Mutating a minibinder against a Pseudomonadota glutathione transferase

The site on this glutathione transferase from Pseudomonadota posed a problem of mixed chemistry. Aromatic and aliphatic side chains, which favor burial, lay among arginines and acids, which need water or a polar partner. A 68-residue minibinder had to accommodate both. All structures and binding outcomes described here were computed, and none was measured.

Target sequence: MIKLHHLDYSRSHRVLWLLEELGLPYELVRYPRTETFQAPEALKRVHPLGKSPVLEDGELQLSESSAILRYLNQRYGQGRFAPEPGTATWAHHEEWLDFVEASAWPPVLILIFGKRGDVGVLEPRGKPELDRVIGYLSDHLRGKTYIVDDRLTLADIQLSYLGAMVAMAGVLDDYPVFKAYFEGLRQLPGCQRAEAKGGKMLPDKL

Starting binder sequence: QKKKLTKAQQLSLAKRLAPFSSFTEEDLEAIEEALEEADDDDEDVEGLTEEENEARVAEFMEEMQSFI

The two are predicted to dock like this:
């Protein structure tokens, strides 16, 4: 039995979306945000660091959204949401799958926390860095619907929540190529089913 | 609610973020210069050890990442 521990308005939407694409039976355990938009303490009963997503599959308990996406695609998707392993296309797919966690989250969080006054003199550095990061991504997206192949892959699912993060930072409109990509992903039926079950990627009011 | 990061903590945060960003040496120097110009009357920085500063920065980074 598959169980997903899902924090509202979080990276765990990526996993929920893939579960919908795979058509798997699963139990969804939702965790609301606290009044200050933090992860609740209840998540520490599932993950010692209080993080989401956490996937349970029988006796297996797995964290880290990219690892969970790879596991589900291999075990239940016959690898169909990724290019053929060992090819150049697959290598670029792996590169994009890691991109957000390796390169993109710092400038976006600097912008979000800068609106709150929380990062001091770092605040002016967020936007120029985000421009570089999203510009790089946008150059690779130009003329494409999906980042790697002519079809949805795990890389797109992983990248989708970056769009939500940039929107929460209030600057999505600054990046028209990326905005169109993100909005196109949100129109996909699996993404819509995930939002129907786990809540929207974006809160109505932040 | 939580105290603002001290100057030492802001610099430590910038250095921890640098591997995940395109921050140059010039960017870090600009951050240090901005910290020298910042109003330090807003903070009670006396008495914190290096270990306490690093613990606060690690906690702040966890808070940032848990936001998403």
């Amino acid at each position: 039995m598959i169980k997903l521990h899902h924090l509202d308005y979080s990276r765990s939407h990526r996993v929920l979306w893939l579960l919908e694409e795979l058509g798997l039976p699963y139990e969804l355990v939702r965790y609301p945000r606290t009044e200050t938009f933090q992860a609740p303490e209840a998540l520490k009963r599932v993950h010692p660091l209080g993080k989401s997503p956490v996937l349970e599959d029988g006796e297996l308990q797995l964290s880290e959204s990219s690892a969970i996406l790879r596991y589900l695609n291999q075990r239940y998707g016959q690898g169909r949401f990724a290019p053929e392993p060992g090819t150049a296309t697959w290598a670029h797919h792996e590169e994009w799958l890691d991109f957000v966690e390796a390169s993109a989250w710092p400038p976006v969080l600097i912008l979000i926390f800068g609106k709150r006054g929380d990062v001091g003199v770092l605040e002016p550095r967020g936007k120029p860095e985000l421009d570089r990061v999203i510009g790089y991504l946008s150059d690779h997206l130009r003329g494409k619907t999906y980042i790697v192949d002519d079809r949805l892959t795990l890389a797109d699912i992983q990248l989708s929540y970056l769009g939500a993060m940039v929107a929460m930072a209030g600057v999505l409109d600054d990046y028209p190529v990326f905005k169109a990509y993100f909005e196109g992903l949100r129109q996909l039926p699996g993404c819509q089913r995930a939002e129907a079950k786990g809540g929207k990627m974006l809160p109505d009011k932040l | 609610q939580k105290k603002k990061l001290t100057k030492a903590q802001q610099l430590s945060l910038a250095k921890r973020l640098a591997p995940f960003s395109s921050f140059t040496e010039e960017d870090l120097e600009a951050i240090e210069e901005a910290l020298e110009e910042a109003d330090d009357d807003d903070e009670d920085v006396e008495g914190l050890t290096e270990e306490e500063n690093e613990a606060r920065v690690a906690e702040f980074m966890e808070e940032m990442q848990s936001f998403i």

A script chose the mutations. Each mutant was made from, and compared with, the best design so far, called the template. Mutations always refer to the binder.

Mutant 1. S21N, I31S and M61L were made together. The binder's loop residue Ser21 had rested on target Glu129, Ile31 in helix 2 on target Leu122 and Arg125, and Met61 in helix 4 had grazed target Trp105. Predicted affinity was lower, and no reliable pose emerged. Serine at 31 may have offered too little nonpolar surface, but the three effects could not be separated.

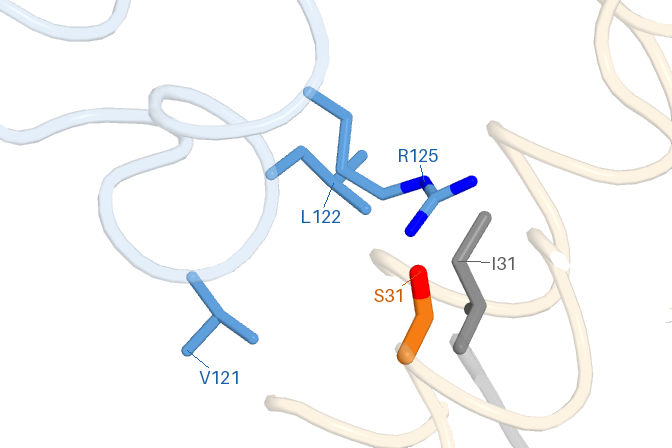
I31S near target Val121, Leu122 and Arg125, with the old side chain gray, the new one orange and target residues blue. Only one of the repeated predictions is pictured each time, with dashes for its possible hydrogen bonds; the description keeps to bonds found in a majority of the models.

Mutant 2. This combined F20L, I31T and F67S. Binder Phe20 in helix 1 had lain against target Trp105 and Pro106, and Ile31 against Leu122 and Arg125. Phe67 in helix 4 had contacted target Phe37, Ile112 and Phe113, with a backbone hydrogen bond to Arg33. The modelled interaction got weaker, leaving the binder's placement uncertain. All three mutations removed hydrophobic surface, a plausible shared cause.

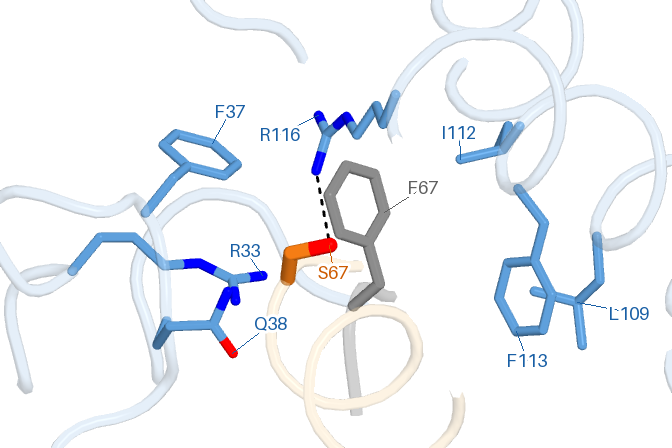
F67S with target Arg33, Phe37, Ile112 and Phe113.

Mutant 3. F60V alone shortened a helix 4 residue that had packed against target Phe113, Asp118 and Val119. Predicted affinity fell, and there was no dependable pose to inspect. In this template, the remaining contacts may have been unable to make up for the missing ring.

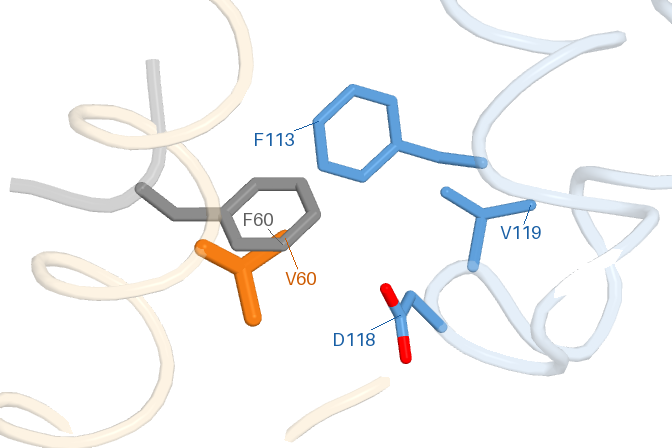
F60V beside target Phe113, Asp118 and Val119.

Mutant 4. The mutations were L17W, Q65W and I68L. Binder Leu17 in helix 1 had touched target Trp105, Pro106 and Ile110. Gln65 in helix 4 had touched Trp105 and made a backbone hydrogen bond to target Arg11. The terminal Ile68 had packed against target Arg11, Leu109 and Met165, also bonding to Arg11 backbone to backbone. The modelled interaction got stronger, and this became the template. Both new tryptophans lay on Pro106 and Leu109, with Trp17 also on Ile110, while Leu68 kept its predecessor's contacts and added Trp105. Broad indole rings probably suited this nonpolar helix face, although no single mutation could be credited.

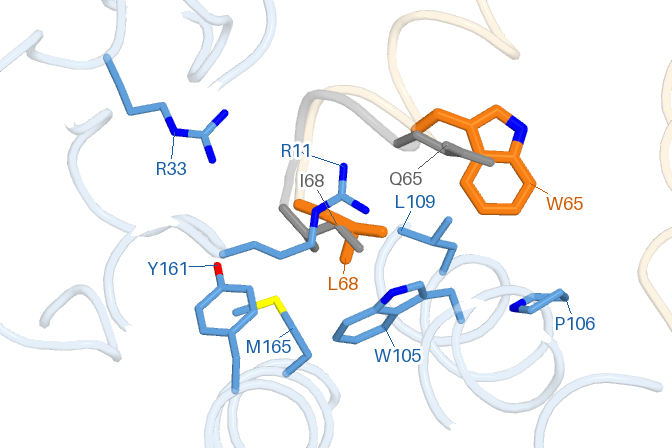
I68L and Q65W among target Arg11, Trp105, Pro106, Leu109 and Met165.

Mutant 5. S12L in helix 1 and A38L in a loop replaced two residues without steady target contacts. Predicted affinity was higher, so both were carried forward. Leu12 still had no steady partner, Leu38 only brushed target Val121, and binder Gln10 lost its packing on that valine. These contacts did not explain the gain.

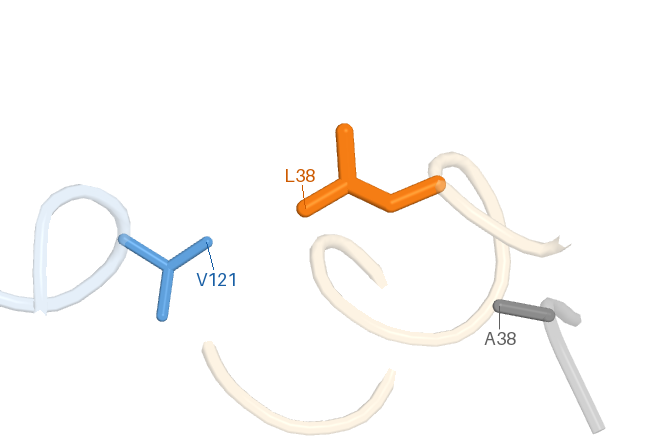
A38L near target Val121, with the old binder laid onto the new pose.

Mutant 6. F23Q, E63K and L68R came next. The binder's loop residue Phe23 had leaned on target Arg125, and Glu63 in helix 4 had lightly touched target Gln38 and Phe113. Leu68 had sat among target Arg11, Trp105, Leu109 and Met165. The modelled interaction became much weaker, with no trustworthy pose. Adding positive charge near target Arg11 and Arg116 may have been costly, as may losing two hydrophobic side chains.

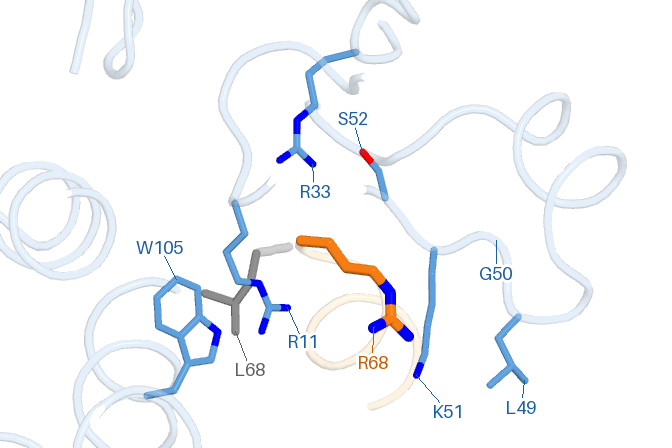
L68R with target Arg11, Arg33 and Trp105.

Mutant 7. I31K changed only the helix 2 isoleucine that had packed against target Leu122 and Arg125. Predicted affinity dropped sharply, and the binder could not be placed with confidence. Lysine would bring a positive charge close to Arg125. Taken with the serine and threonine mutants, this suggested a preference for a nonpolar side chain at 31.

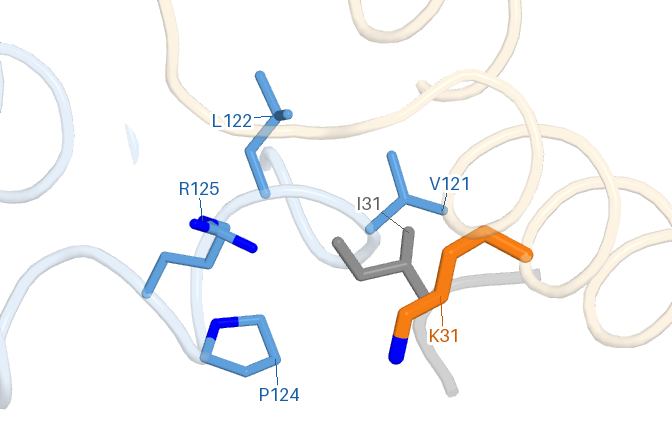
I31K next to target Leu122 and Arg125.

Mutant 8. This carried L5H, D27Y and A34S. The binder's loop residue Leu5 had skimmed target Asp118 and Val119. In helix 2, Asp27 had lain against target Arg125, while Ala34 had no steady contact. The result was a far weaker modelled interaction and an unresolved pose. Removing an acid from beside an arginine was one possible cause among the three.

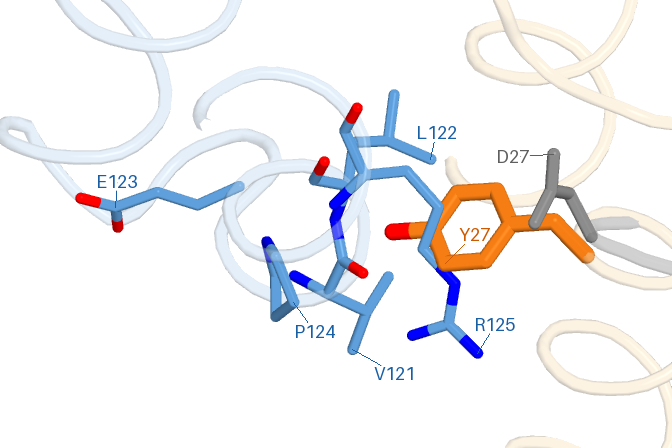
D27Y near target Leu122 and Arg125, with the mutant laid onto the earlier design's pose.

Mutant 9. L5R and A14S altered binder Leu5, in slight contact with target Asp118 and Val119, and Ala14, which had packed from helix 1 onto target Leu122. Predicted affinity was much lower. With no credible pose, there was no evidence that the new arginine paired with Asp118. Both mutations put polar groups near aliphatic target residues, which may have been unfavorable.

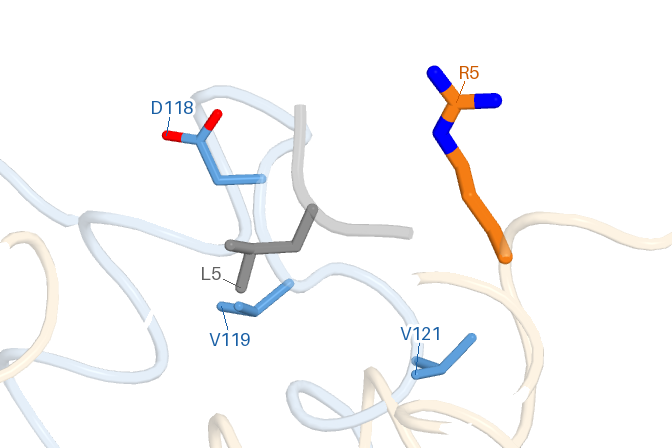
L5R near target Asp118, Val119 and Val121, with the mutant laid onto the earlier design's pose.

Mutant 10. A34P was paired with F67L. Binder Ala34 had no steady partner, whereas Phe67 had contacted target Phe37, Ile112, Phe113, Met165 and Met168 and bonded through its backbone to Arg33. The modelled interaction weakened greatly, and no convincing pose was found. Proline could have distorted helix 2, leucine could have underfilled the space around 67, or both.

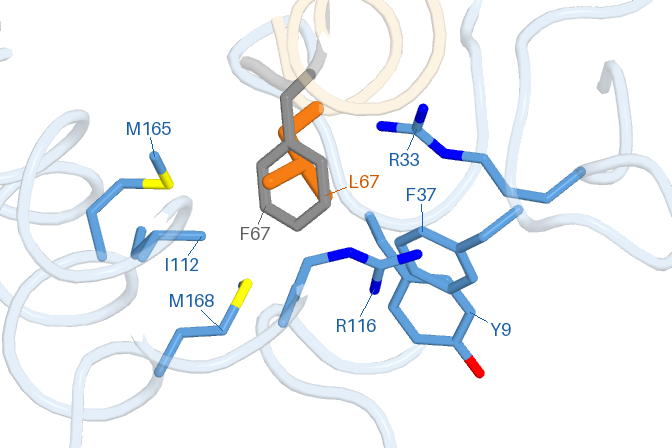
F67L among target Phe37, Ile112, Met165 and Met168.

Mutant 11. F23A cut the binder's loop phenylalanine, which had rested on target Arg125, down to a methyl group. This alone lowered predicted affinity steeply and left the pose in doubt. The ring seemed to matter more than its one partner suggested, perhaps by stacking on the arginine or supporting the binder's loop.

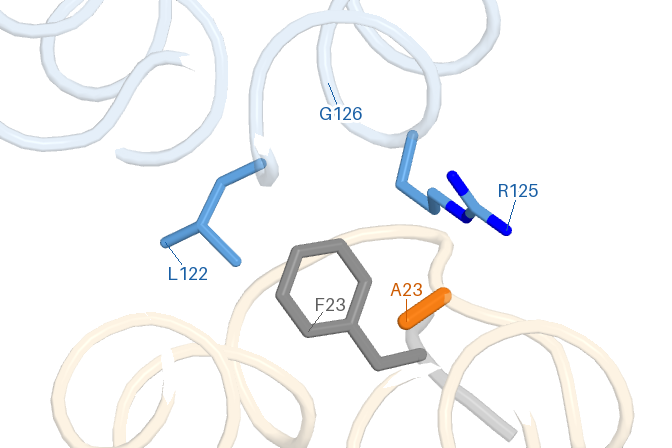
F23A near target Leu122 and Arg125, with the mutant laid onto the earlier design's pose.

Mutant 12. F23L placed a sizeable aliphatic side chain at the same contact with target Arg125. Again the modelled interaction was much weaker, without a settled pose. Since leucine, alanine and glutamine had all appeared in poorer mutants, the position probably needed the size or flat aromatic face of phenylalanine, beyond hydrophobicity alone.

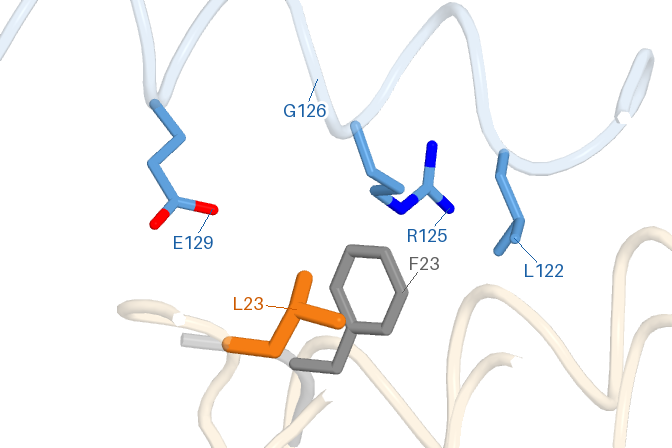
F23L with target Leu122, Arg125 and Glu129.

Mutant 13. F60V was made on the current template, where binder Phe60 still packed against target Phe113, Asp118 and Val119. Predicted affinity was much higher, and the mutant became the template. Val60 itself only grazed Asp118. Elsewhere, binder Lys2 gained a salt bridge to Asp118, Leu5 packed on Val119, and Gln10 hydrogen-bonded to the backbone of target Val121. The smaller side chain may have let the binder's N-terminal region settle against this target loop. The same mutation had lowered predicted affinity in mutant 3, so the benefit apparently depended on mutations acquired since.

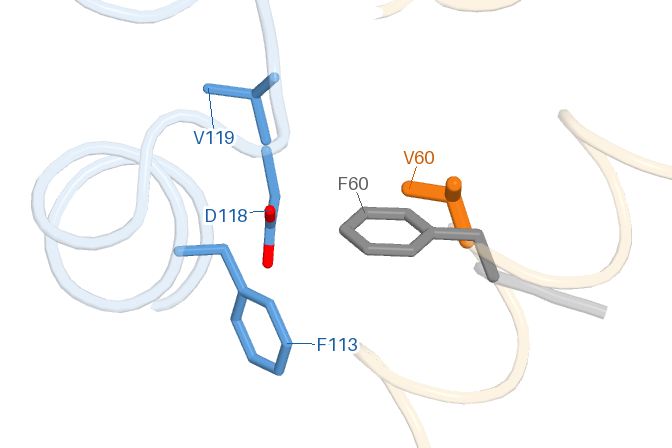
F60V with target Phe113, Asp118 and Val119.

Mutant 14. L5Y, F20P and W65D replaced binder Leu5, which had lain on target Val119, Phe20, on target Pro106, and Trp65, on Pro106 and Leu109. A large loss in predicted affinity followed, and the pose was unreliable. Aspartate would put a charge against a nonpolar patch and proline could disrupt helix 1, so little could be concluded about the tyrosine.

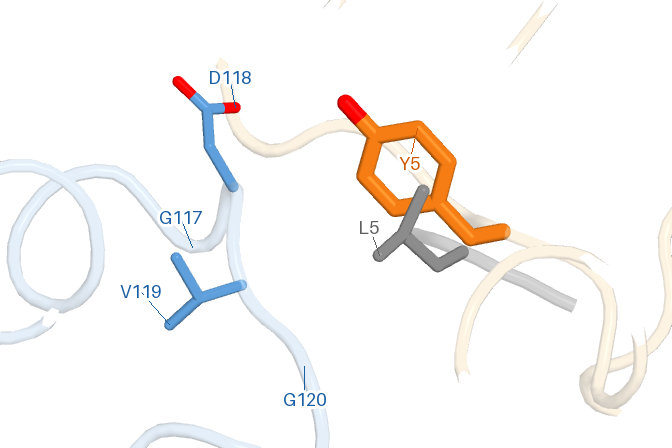
L5Y beside target Asp118, Val119 and Gly120.

Mutant 15. S22G removed the side chain of a binder loop residue that had touched target Glu129 and made backbone hydrogen bonds to Glu129 and Arg132. Predicted affinity was essentially unchanged, and the template was kept. Gly22 lost the packing but retained both hydrogen bonds, suggesting that the main chain did the work here.

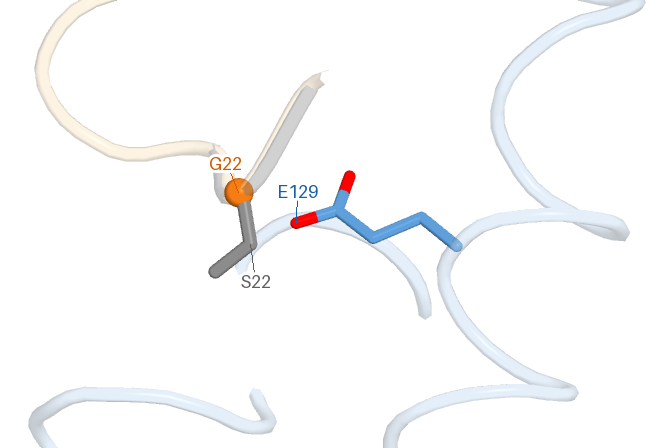
S22G next to target Glu129.

Mutant 16. D27E added one methylene to the helix 2 aspartate, which had packed on target Arg125 and formed salt bridges with both Arg125 and Arg132. The modelled interaction got much weaker. Glu27 kept only the bridge to Arg125. The binder also lost the Lys2, Leu5 and Gln10 contacts gained in mutant 13, while picking up others through Leu11, Ala14 and Ser21. The longer acid probably fitted the arginine pair poorly and shifted the binder, so charge alone was not enough.

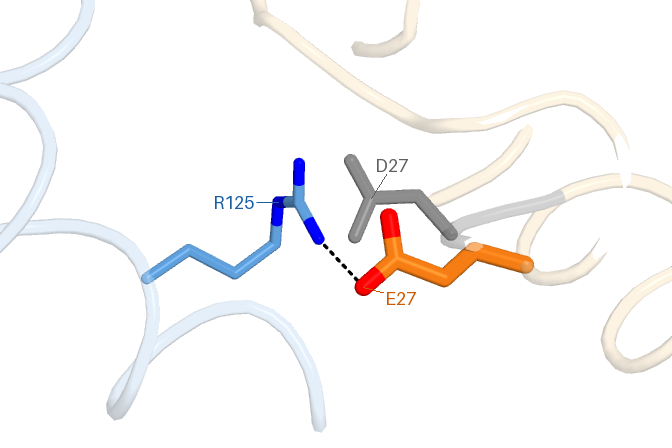
D27E at target Arg125, with the old binder laid onto the new pose.

Mutant 17. Q10R, G47P and M64V were introduced together. Binder Gln10 in helix 1 had touched target Gly120 and bonded to the Val121 backbone, and the loop residue Gly47 had no steady contact. Met64 in helix 4 had reached target Leu109, Phe113 and Val119. Predicted affinity was far lower, with no well-defined pose. A lost hydrogen bond, a stiffened loop or valine's short reach could each have contributed.

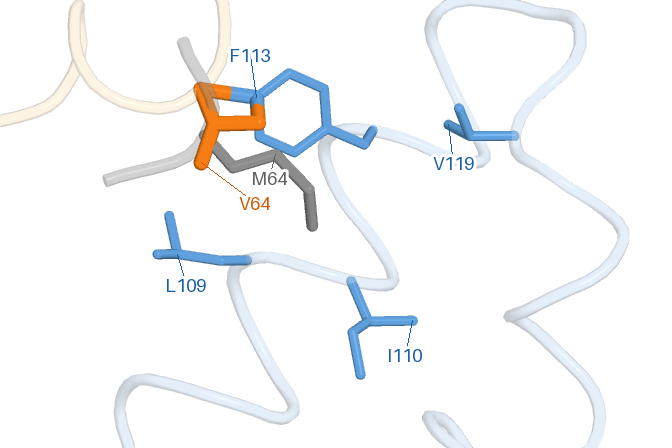
M64V among target Leu109, Phe113 and Val119.

Mutant 18. S21I and F67M changed binder Ser21, hydrogen-bonded to target Glu129, and Phe67, surrounded by target Phe37, Ile112, Phe113, Met165 and Met168. The modelled interaction weakened markedly. Ile21 packed on target Ile110, Arg125 and Glu129 but could not make serine's hydrogen bond. Met67 kept the backbone bond to Arg33 and gained Leu109, but lost Ile112 and Met168. Binder Leu5 and Gln10 also lost their hold on Val119 and Val121. Methionine may have filled the pocket less well than a ring, though neither mutation was tested alone.

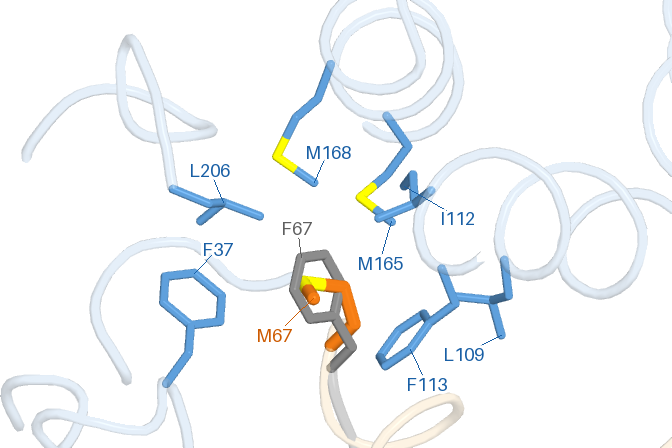
F67M among target Phe37, Leu109, Ile112, Phe113, Met165 and Met168.

The best design overall was mutant 13, carrying S12L, L17W, A38L, F60V, Q65W and I68L. Its predicted affinity was much higher than that of the starting binder, and its interface was modelled with confidence.

Final binder sequence: QKKKLTKAQQLLLAKRWAPFSSFTEEDLEAIEEALEELDDDDEDVEGLTEEENEARVAEVMEEMWSFL

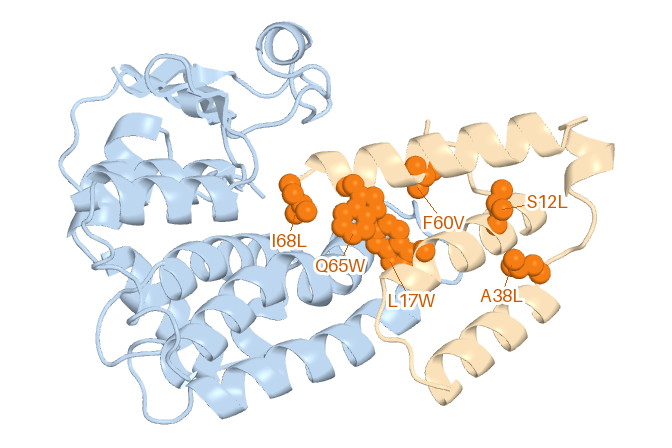
The whole final complex, with the target pale blue, the binder pale orange and side chains that differ from the start as orange spheres.

The predictions favored large hydrophobic side chains over the target's nonpolar face: binder Trp17 and Trp65 on Pro106 and Leu109, flanked by Phe20, Met64 and Leu68, with Phe67 against Phe37, Ile112, Phe113 and two methionines. Support for these came from contacts and combined mutations. Single mutations gave firmer evidence around target Arg125, favoring an aromatic ring at binder position 23, a nonpolar residue at 31, and a short acid at 27 that also reached Arg132. Position 22 appeared to need only its backbone.

At the target loop from Asp118 to Val121, the predictions favored a small valine at binder position 60, with Lys2, Leu5 and Gln10 making the contacts, but only once the earlier mutations were in place. They disfavored shrinking Phe23, lengthening Asp27 and placing lysine at 31. Less certainly, they argued against polar groups on the hydrophobic face, replacing Phe67, and proline within the binder's helices.